# Fitting a nanobody to the strands of threonine dehydratase

Exposed β-strands pose a mixed chemical problem: a binder must satisfy backbone hydrogen-bonding groups while accommodating the charged and aromatic side chains around them. Here the strands belong to a threonine dehydratase from Bacillaceae, possibly a single domain of it.

Target sequence: MEFSLSSFDGALPVEVTIDEENGRYMIRKSDRSGEYFNSPNELIQWVKAHFHEEDFCHPDEFRGMLDKLTDYELNGAYF

Starting nanobody: EVQLVESGGGVVQPGGSLRLSCAASGFTFSSYDMHWVRQAPGKGPEWVSSILGEDDFLLYADSVKGRFTISRDNSKNTLYLQMNSLRPEDTALYYCARTPLDYNGDPRNPEVYDYSSQGTLVTVSS

Backbone model:
């Protein structure tokens, strides 16, 4: 799954990628610098800790992403 | 033939700066993910930084974040590593490497790189 969110602080959207087939769990920030994670759960915890609704131009898109990430986290926990 | 030739190593005092260069030939440079790797004496290879794909997505090891900057100039087929605020623990042989085009996994793993340079020594000491 992939998300693209426009932030107030940068010219580029924030990109969030969870690619289980290839084991790619990464976030590109608005300056093209990024974070790479060992698991989807590490990525999700990083998002909750470092991103805030007020950072994004469209808070409803941010909330929608959090809802999908939370659903993914709960489903991943059963397997 | 694929060639990667690095330069810019040397001896520098703590807090100093160096810029490493890696000249590439024999392949379509702009198409490949490129990496810097270092190996301290008596240790295994340590991934330092990557620049990924057409977006030039930048990744750094935690130990170098905020101090090192990876970049490339596709018109010169050259990869760079700007190293600032150098510390004695940064002392190592530094080399550049590339990932095969068909690899889509974790870029932070030197075992998957198909070509690498010979390395340039960076020594940080007073």
């Amino acid at each position: 799954m992939e998300f693209s969110l426009s932030s107030f602080d940068g010219a580029l959207p924030v990109e969030v990628t969870i690619d289980e087939e290839n084991g790619r769990y990464m976030i590109r920030k608005s300056d093209r610098s990024g974070e790479y994670f060992n698991s989807p759960n590490e990525l999700i915890q990083w998002v909750k800790a470092h991103f805030h609704e007020e950072d994004f131009c469209h808070p409803d898109e941010f909330r929608g992403m959090l809802d999908k990430l939370t659903d993914y986290e709960l489903n991943g926990a059963y397997f | 033939e694929v060639q990667l030739v690095e330069s810019g190593g040397g001896v520098v005092q703590p807090g100093g700066s160096l810029r490493l260069s890696c000249a590439a030939s024999g392949f379509t440079f702009s198409s490949y993910d490129m990496h810097w790797v270092r190996q301290a004496p008596g240790k295994g290879p340590e991934w330092v930084s990557s620049i990924l794909g057409e977006d030039d997505f930048l990744l750094y090891a935690d130990s170098v974040k905020g101090r090192f900057t990876i970049s490339r100039d596709n018109s010169k087929n050259t990869l760079y590593l700007q190293m600032n605020s150098l510390r004695p623990e940064d002392t190592a042989l530094y080399y550049c490497a590339r990932t095969p085009l068909d690899y889509n996994g974790d870029p932070r793993n030197p075992e998957v790189y198909d070509y690498s340079s010979q390395g340039t020594l960076v020594t940080v000491s007073s």

Residues are numbered sequentially along each chain, not by an antibody scheme. At the start, binder L58 pairs its backbone with the target's, and binder D55 and K65 form salt bridges with target R28 and E35, respectively. Several binder side chains gather around target Y36.

All structures and outcomes here come from computational prediction, not from measurement. Each design makes a change to the template, meaning the best binder so far.

## Design 1: G105->Y

Binder G105 grazes target N22, R24 and Y36. Does a tyrosine variant retain, exceed or fall short of the template's binding?

Result: It is predicted to fall short. The variant cannot be placed reliably on the target. Glycine has no side chain, so there may be too little room for a ring.

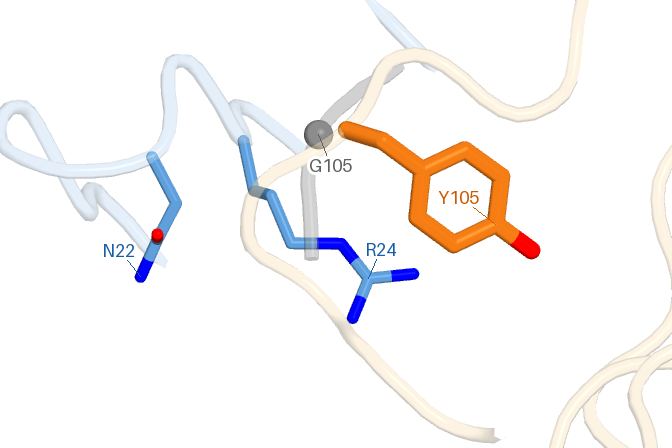
G105->Y laid onto the template's pose, with the old residue in gray, the new one in orange, and target N22 and R24 in blue. Here and below, any dashes link polar atoms that lie close in one sampled model; some don't hold up in repeat predictions, and the text doesn't count them.

## Design 2: G105->W

Tryptophan now replaces the same glycine, beside target N22, R24 and Y36. Does this variant bind more tightly than the template?

Result: No; predicted binding is weaker. Its position on the target is uncertain, but crowding is again a plausible cause.

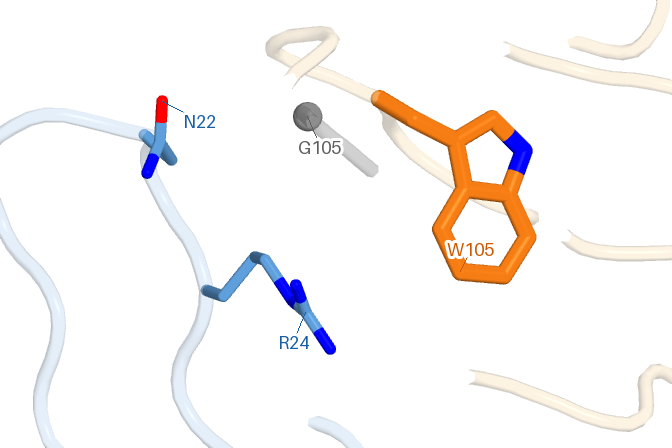
G105->W, with target N22 and R24.

## Design 3: L59->Q

Binder L59 rests against target G34 and Y36. Should we worry that glutamine, similar in size but polar, might wreck binding?

Result: Yes, binding is predicted to worsen greatly. No dependable pose emerges. Leucine probably covers the flat surface of the target's glycine and tyrosine, where an amide would give up water without finding good partners.

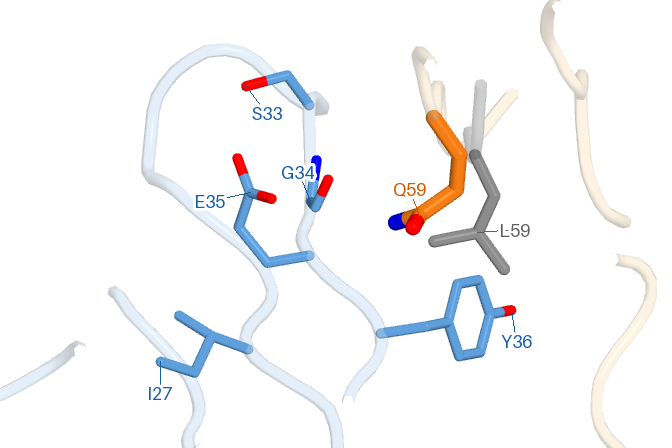
L59->Q, with target I27, S33, G34, E35 and Y36.

## Design 4: D106->H

Binder D106 lies against target Y36. Does exchanging its carboxylate for a histidine ring tend to improve or spoil binding?

Result: It tends to spoil it in the prediction. The new contacts are uncertain. Aspartate's charge or compact shape may help organize this binder loop.

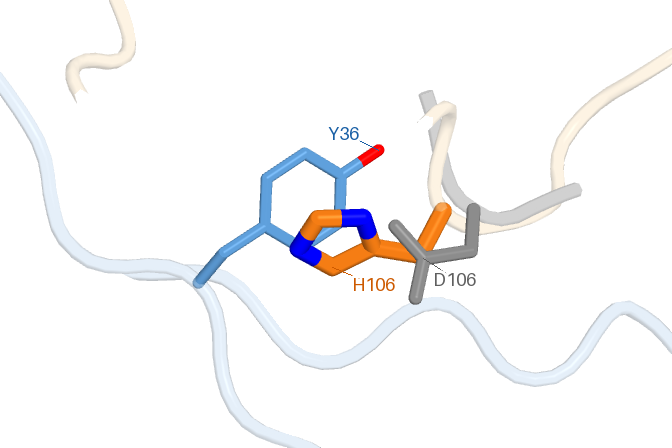
D106->H, with target Y36.

## Design 5: L58->W

Binder L58 makes backbone-to-backbone hydrogen bonds with target R32 and G34. Does tryptophan here damage the interface?

Result: No, it is predicted to benefit binding. W58 keeps the backbone bonds and also settles against target R32 and S33. Its broad indole ring likely covers surface that leucine cannot reach. L58->W is carried forward into the template.

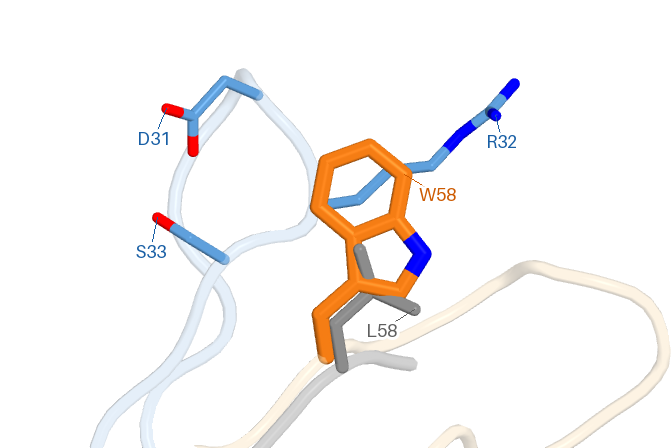
L58->W, with target D31, R32 and S33.

## Design 6: L59->N

In this template, binder L59 contacts target G34, E35 and Y36. Should an asparagine variant take priority when choosing binders to make?

Result: No; predicted binding falls steeply, and the variant has no convincing placement. As with glutamine, an amide seems a poor substitute for a hydrophobic contact.

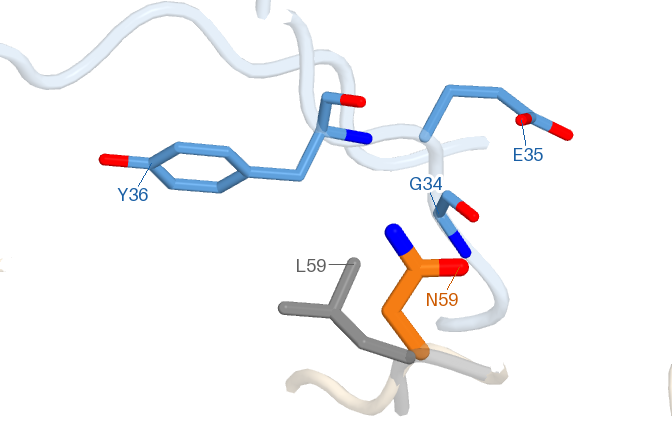
L59->N laid onto the template's pose, with target G34, E35 and Y36.

## Design 7: G105->Y

With W58 in place, binder G105 still skims target N22, R24 and Y36. Does the tyrosine variant now match, exceed or trail the template?

Result: Its predicted binding trails by a wide margin. No reliable pose is found, and W58 evidently does not make up for the loss of glycine.

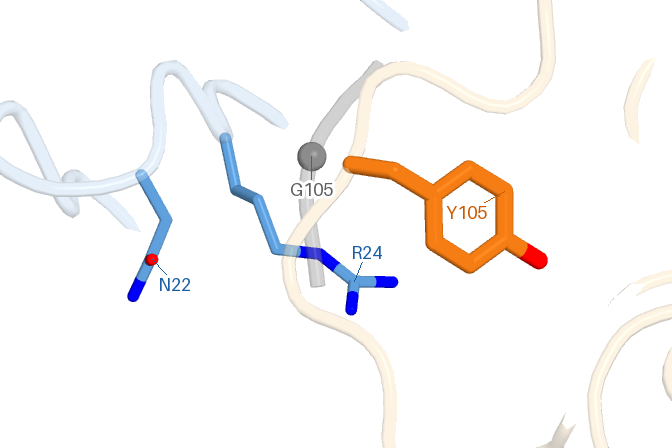
G105->Y laid onto the template's pose, with target N22 and R24.

## Design 8: D106->E

Binder D106, against target Y36, becomes glutamate, which keeps the charge and adds a methylene group. Does the variant bind more tightly?

Result: No; modelled binding is weaker. E106 still meets target Y36, and binder D55 gains a backbone hydrogen bond to target R32. These contacts do not explain the decline.

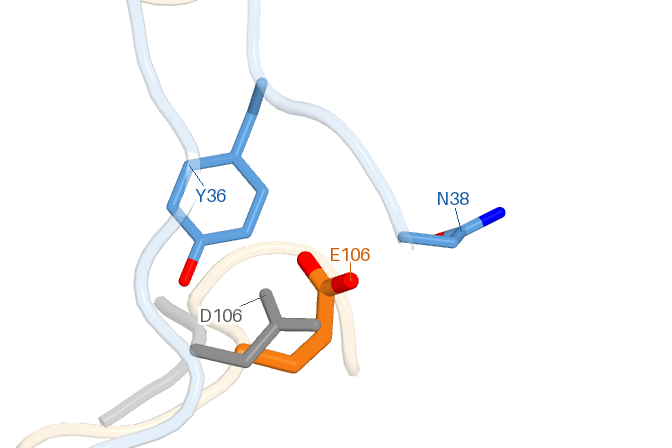
D106->E, with target Y36 and N38.

## Design 9: D56->N

Binder D56 has only glancing contact with target R28 and R32. Is there cause to worry about replacing it with uncharged asparagine?

Result: No, it seems to leave predicted binding alone. N56 brushes only target R32, which also gains a backbone hydrogen bond from binder D55 and contact with binder F57. The charge at this peripheral position probably contributes little. The template keeps D56.

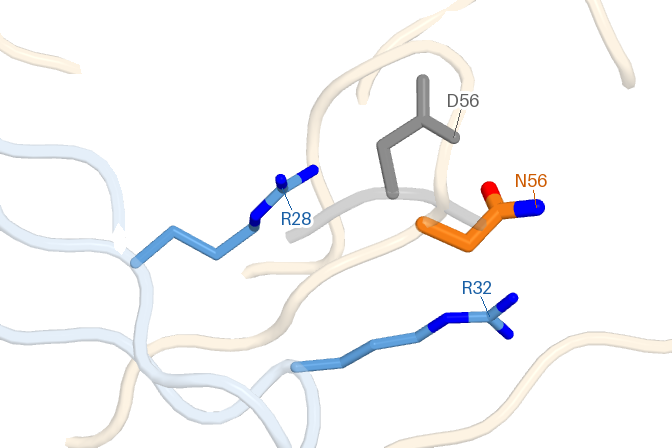
D56->N, with target R28 and R32.

## Design 10: W58->I

Binder W58 bonds to the backbone of target R32 and G34 and leans on R32 and S33. Does isoleucine, a common strand residue, improve or spoil binding?

Result: It is expected to spoil it. The backbone bonds survive, but the packing against target R32 and S33 disappears. This supports the inference that tryptophan's advantage comes from its ring.

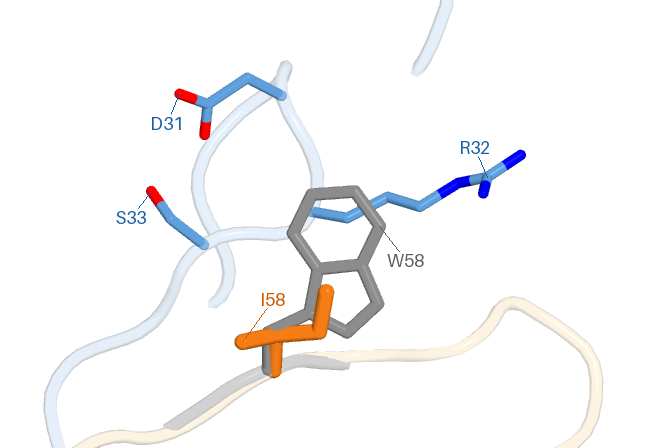
W58->I, with target D31, R32 and S33.

## Design 11: R108->V

Binder R108 lies along target Y36 and hydrogen-bonds to target N38. Does a small, hydrophobic valine damage the interface?

Result: Yes, computed binding suffers. The pose is unresolved, but valine has neither arginine's reach nor its side-chain hydrogen-bond donors, and either could matter.

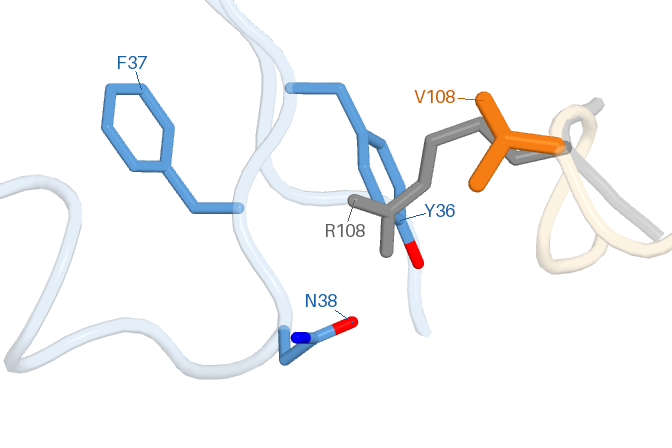
R108->V, with target Y36, F37 and N38.

## Design 12: G105->W

Tryptophan replaces binder G105, at the fringe of target N22, R24 and Y36, this time alongside W58. Does this variant deserve priority?

Result: No; predicted binding drops sharply, with no trustworthy pose. Large rings here fare poorly with either leucine or tryptophan at binder position 58.

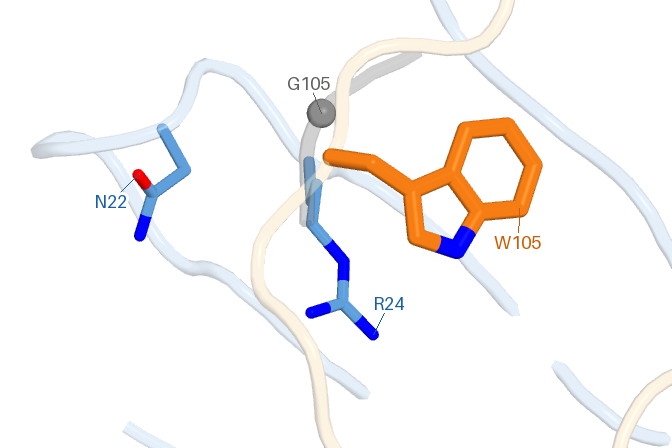
G105->W, with target N22 and R24.

## Design 13: G105->E

Binder G105 lightly touches target N22, Y36 and the positively charged R24. Does a flexible, negative glutamate retain, exceed or fall short of the template's binding?

Result: It falls far short in the prediction, and its contacts cannot be assigned. The difficulty thus extends beyond aromatic rings. The loop may need glycine's small size or its unusual backbone angles.

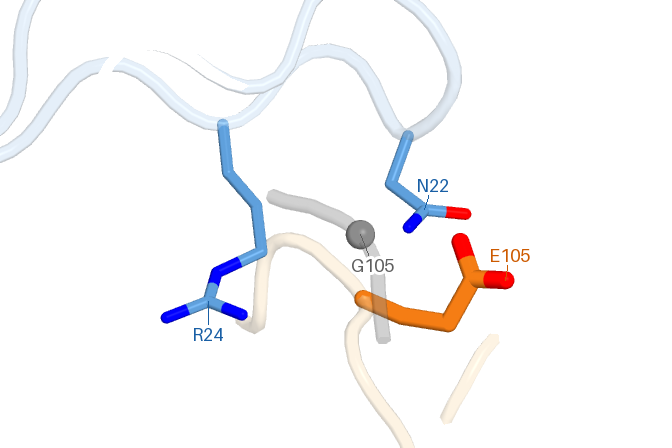
G105->E, with target N22 and R24.

## Design 14: L59->F

Binder L59, over target G34, E35 and Y36, becomes the larger, aromatic phenylalanine. Does this variant bind more tightly than the template?

Result: Yes, it is predicted to bind far more tightly. F59 touches the same target residues, while nearby contacts shift. Binder W47 now meets target Y36, and binder D55 gains a backbone hydrogen bond to target R32. Binder F57 gains contact with target R32 and loses it with M26, I27 and G34.

A flat ring likely suits the backbone left exposed at target G34, though the surrounding shifts may also contribute. L59->F joins L58->W in the template.

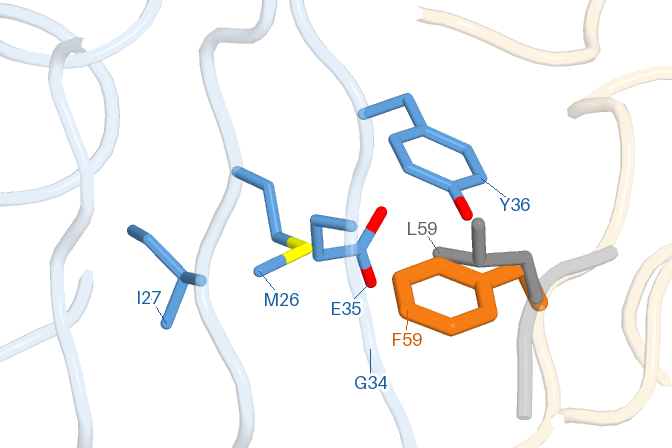
L59->F, with target M26, I27, G34, E35 and Y36.

## Design 15: R108->D

Binder R108 now rests on target Y36 and hydrogen-bonds to target N38 and the backbone of F37. Should reversing its charge with aspartate worry us?

Result: Yes, binding is predicted to become much worse. No clear pose emerges. A short carboxylate presumably can neither span the tyrosine nor donate those hydrogen bonds.

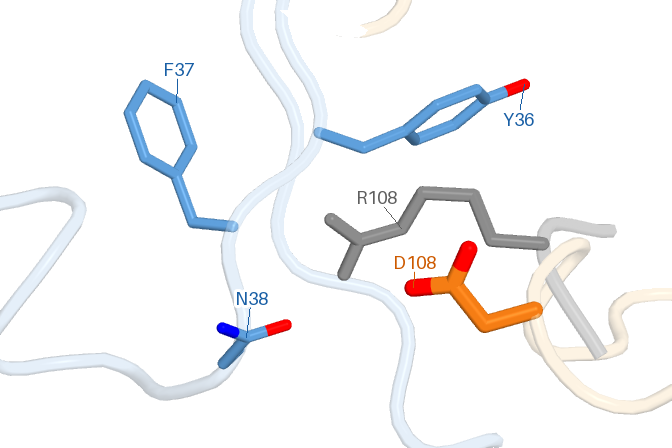
R108->D laid onto the template's pose, with target Y36, F37 and N38.

## Design 16: R108->N

Asparagine, neutral and able to donate hydrogen bonds, replaces binder R108 beside target Y36, F37 and N38. Does it tend to improve or spoil binding?

Result: It spoils predicted binding badly, leaving the placement uncertain. Together with valine and aspartate, this suggests a need for arginine's length, its positive guanidinium group, or both.

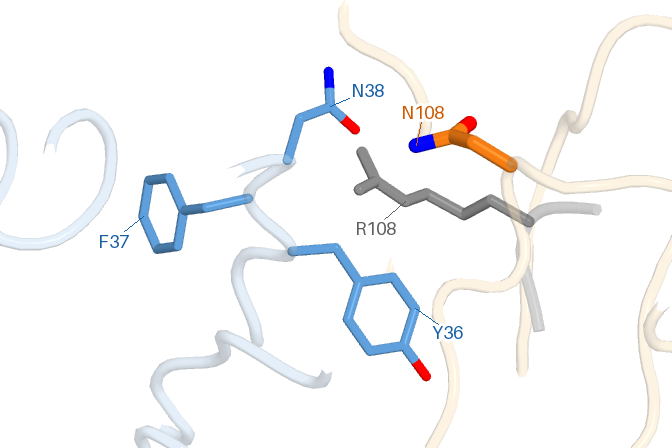
R108->N, with target Y36, F37 and N38.

## What this target wants from a binder

The best design carries L58->W/L59->F and is predicted to bind far better than the starting nanobody. Confidence in its modelled interface is moderate.

Final sequence: EVQLVESGGGVVQPGGSLRLSCAASGFTFSSYDMHWVRQAPGKGPEWVSSILGEDDFWFYADSVKGRFTISRDNSKNTLYLQMNSLRPEDTALYYCARTPLDYNGDPRNPEVYDYSSQGTLVTVSS

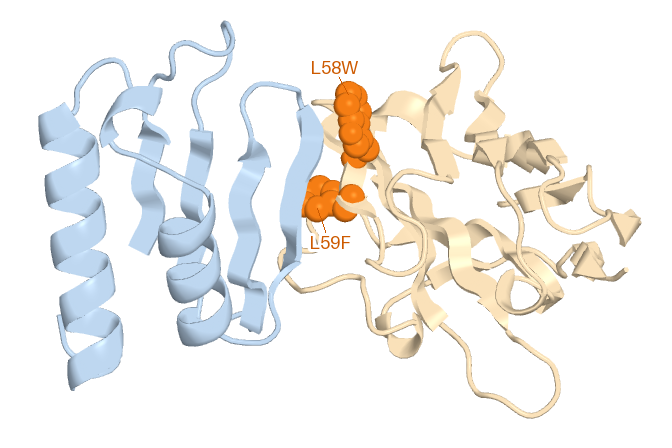
The final complex, with the target in pale blue, the binder in pale orange, and the side chains from L58->W/L59->F as orange spheres.

The predictions favor backbone pairing with target R32 and G34, reinforced by aromatic side chains. At binder position 58 they prefer tryptophan, which in the final model covers target D31, R32 and S33, to leucine or isoleucine. At position 59 they prefer phenylalanine over target G34, E35 and Y36, and strongly disfavor polar amides.

Target Y36 is a hub, contacted by binder W47, F59, P107 and R108. In the binder loop beside it, the predictions favor keeping the long hydrogen-bond donor R108, the compact D106 and the minimal G105. Shorter side chains at 108, histidine or glutamate at 106, and bulky or acidic ones at 105 are best avoided.

The salt bridges from binder D55 to target R28 and from binder K65 to target E35 persist, but no change tests them, nor the possible repulsion between binder D62 and target E35. Binder position 56, at the rim, is predicted to do about as well with a neutral amide as with a charge.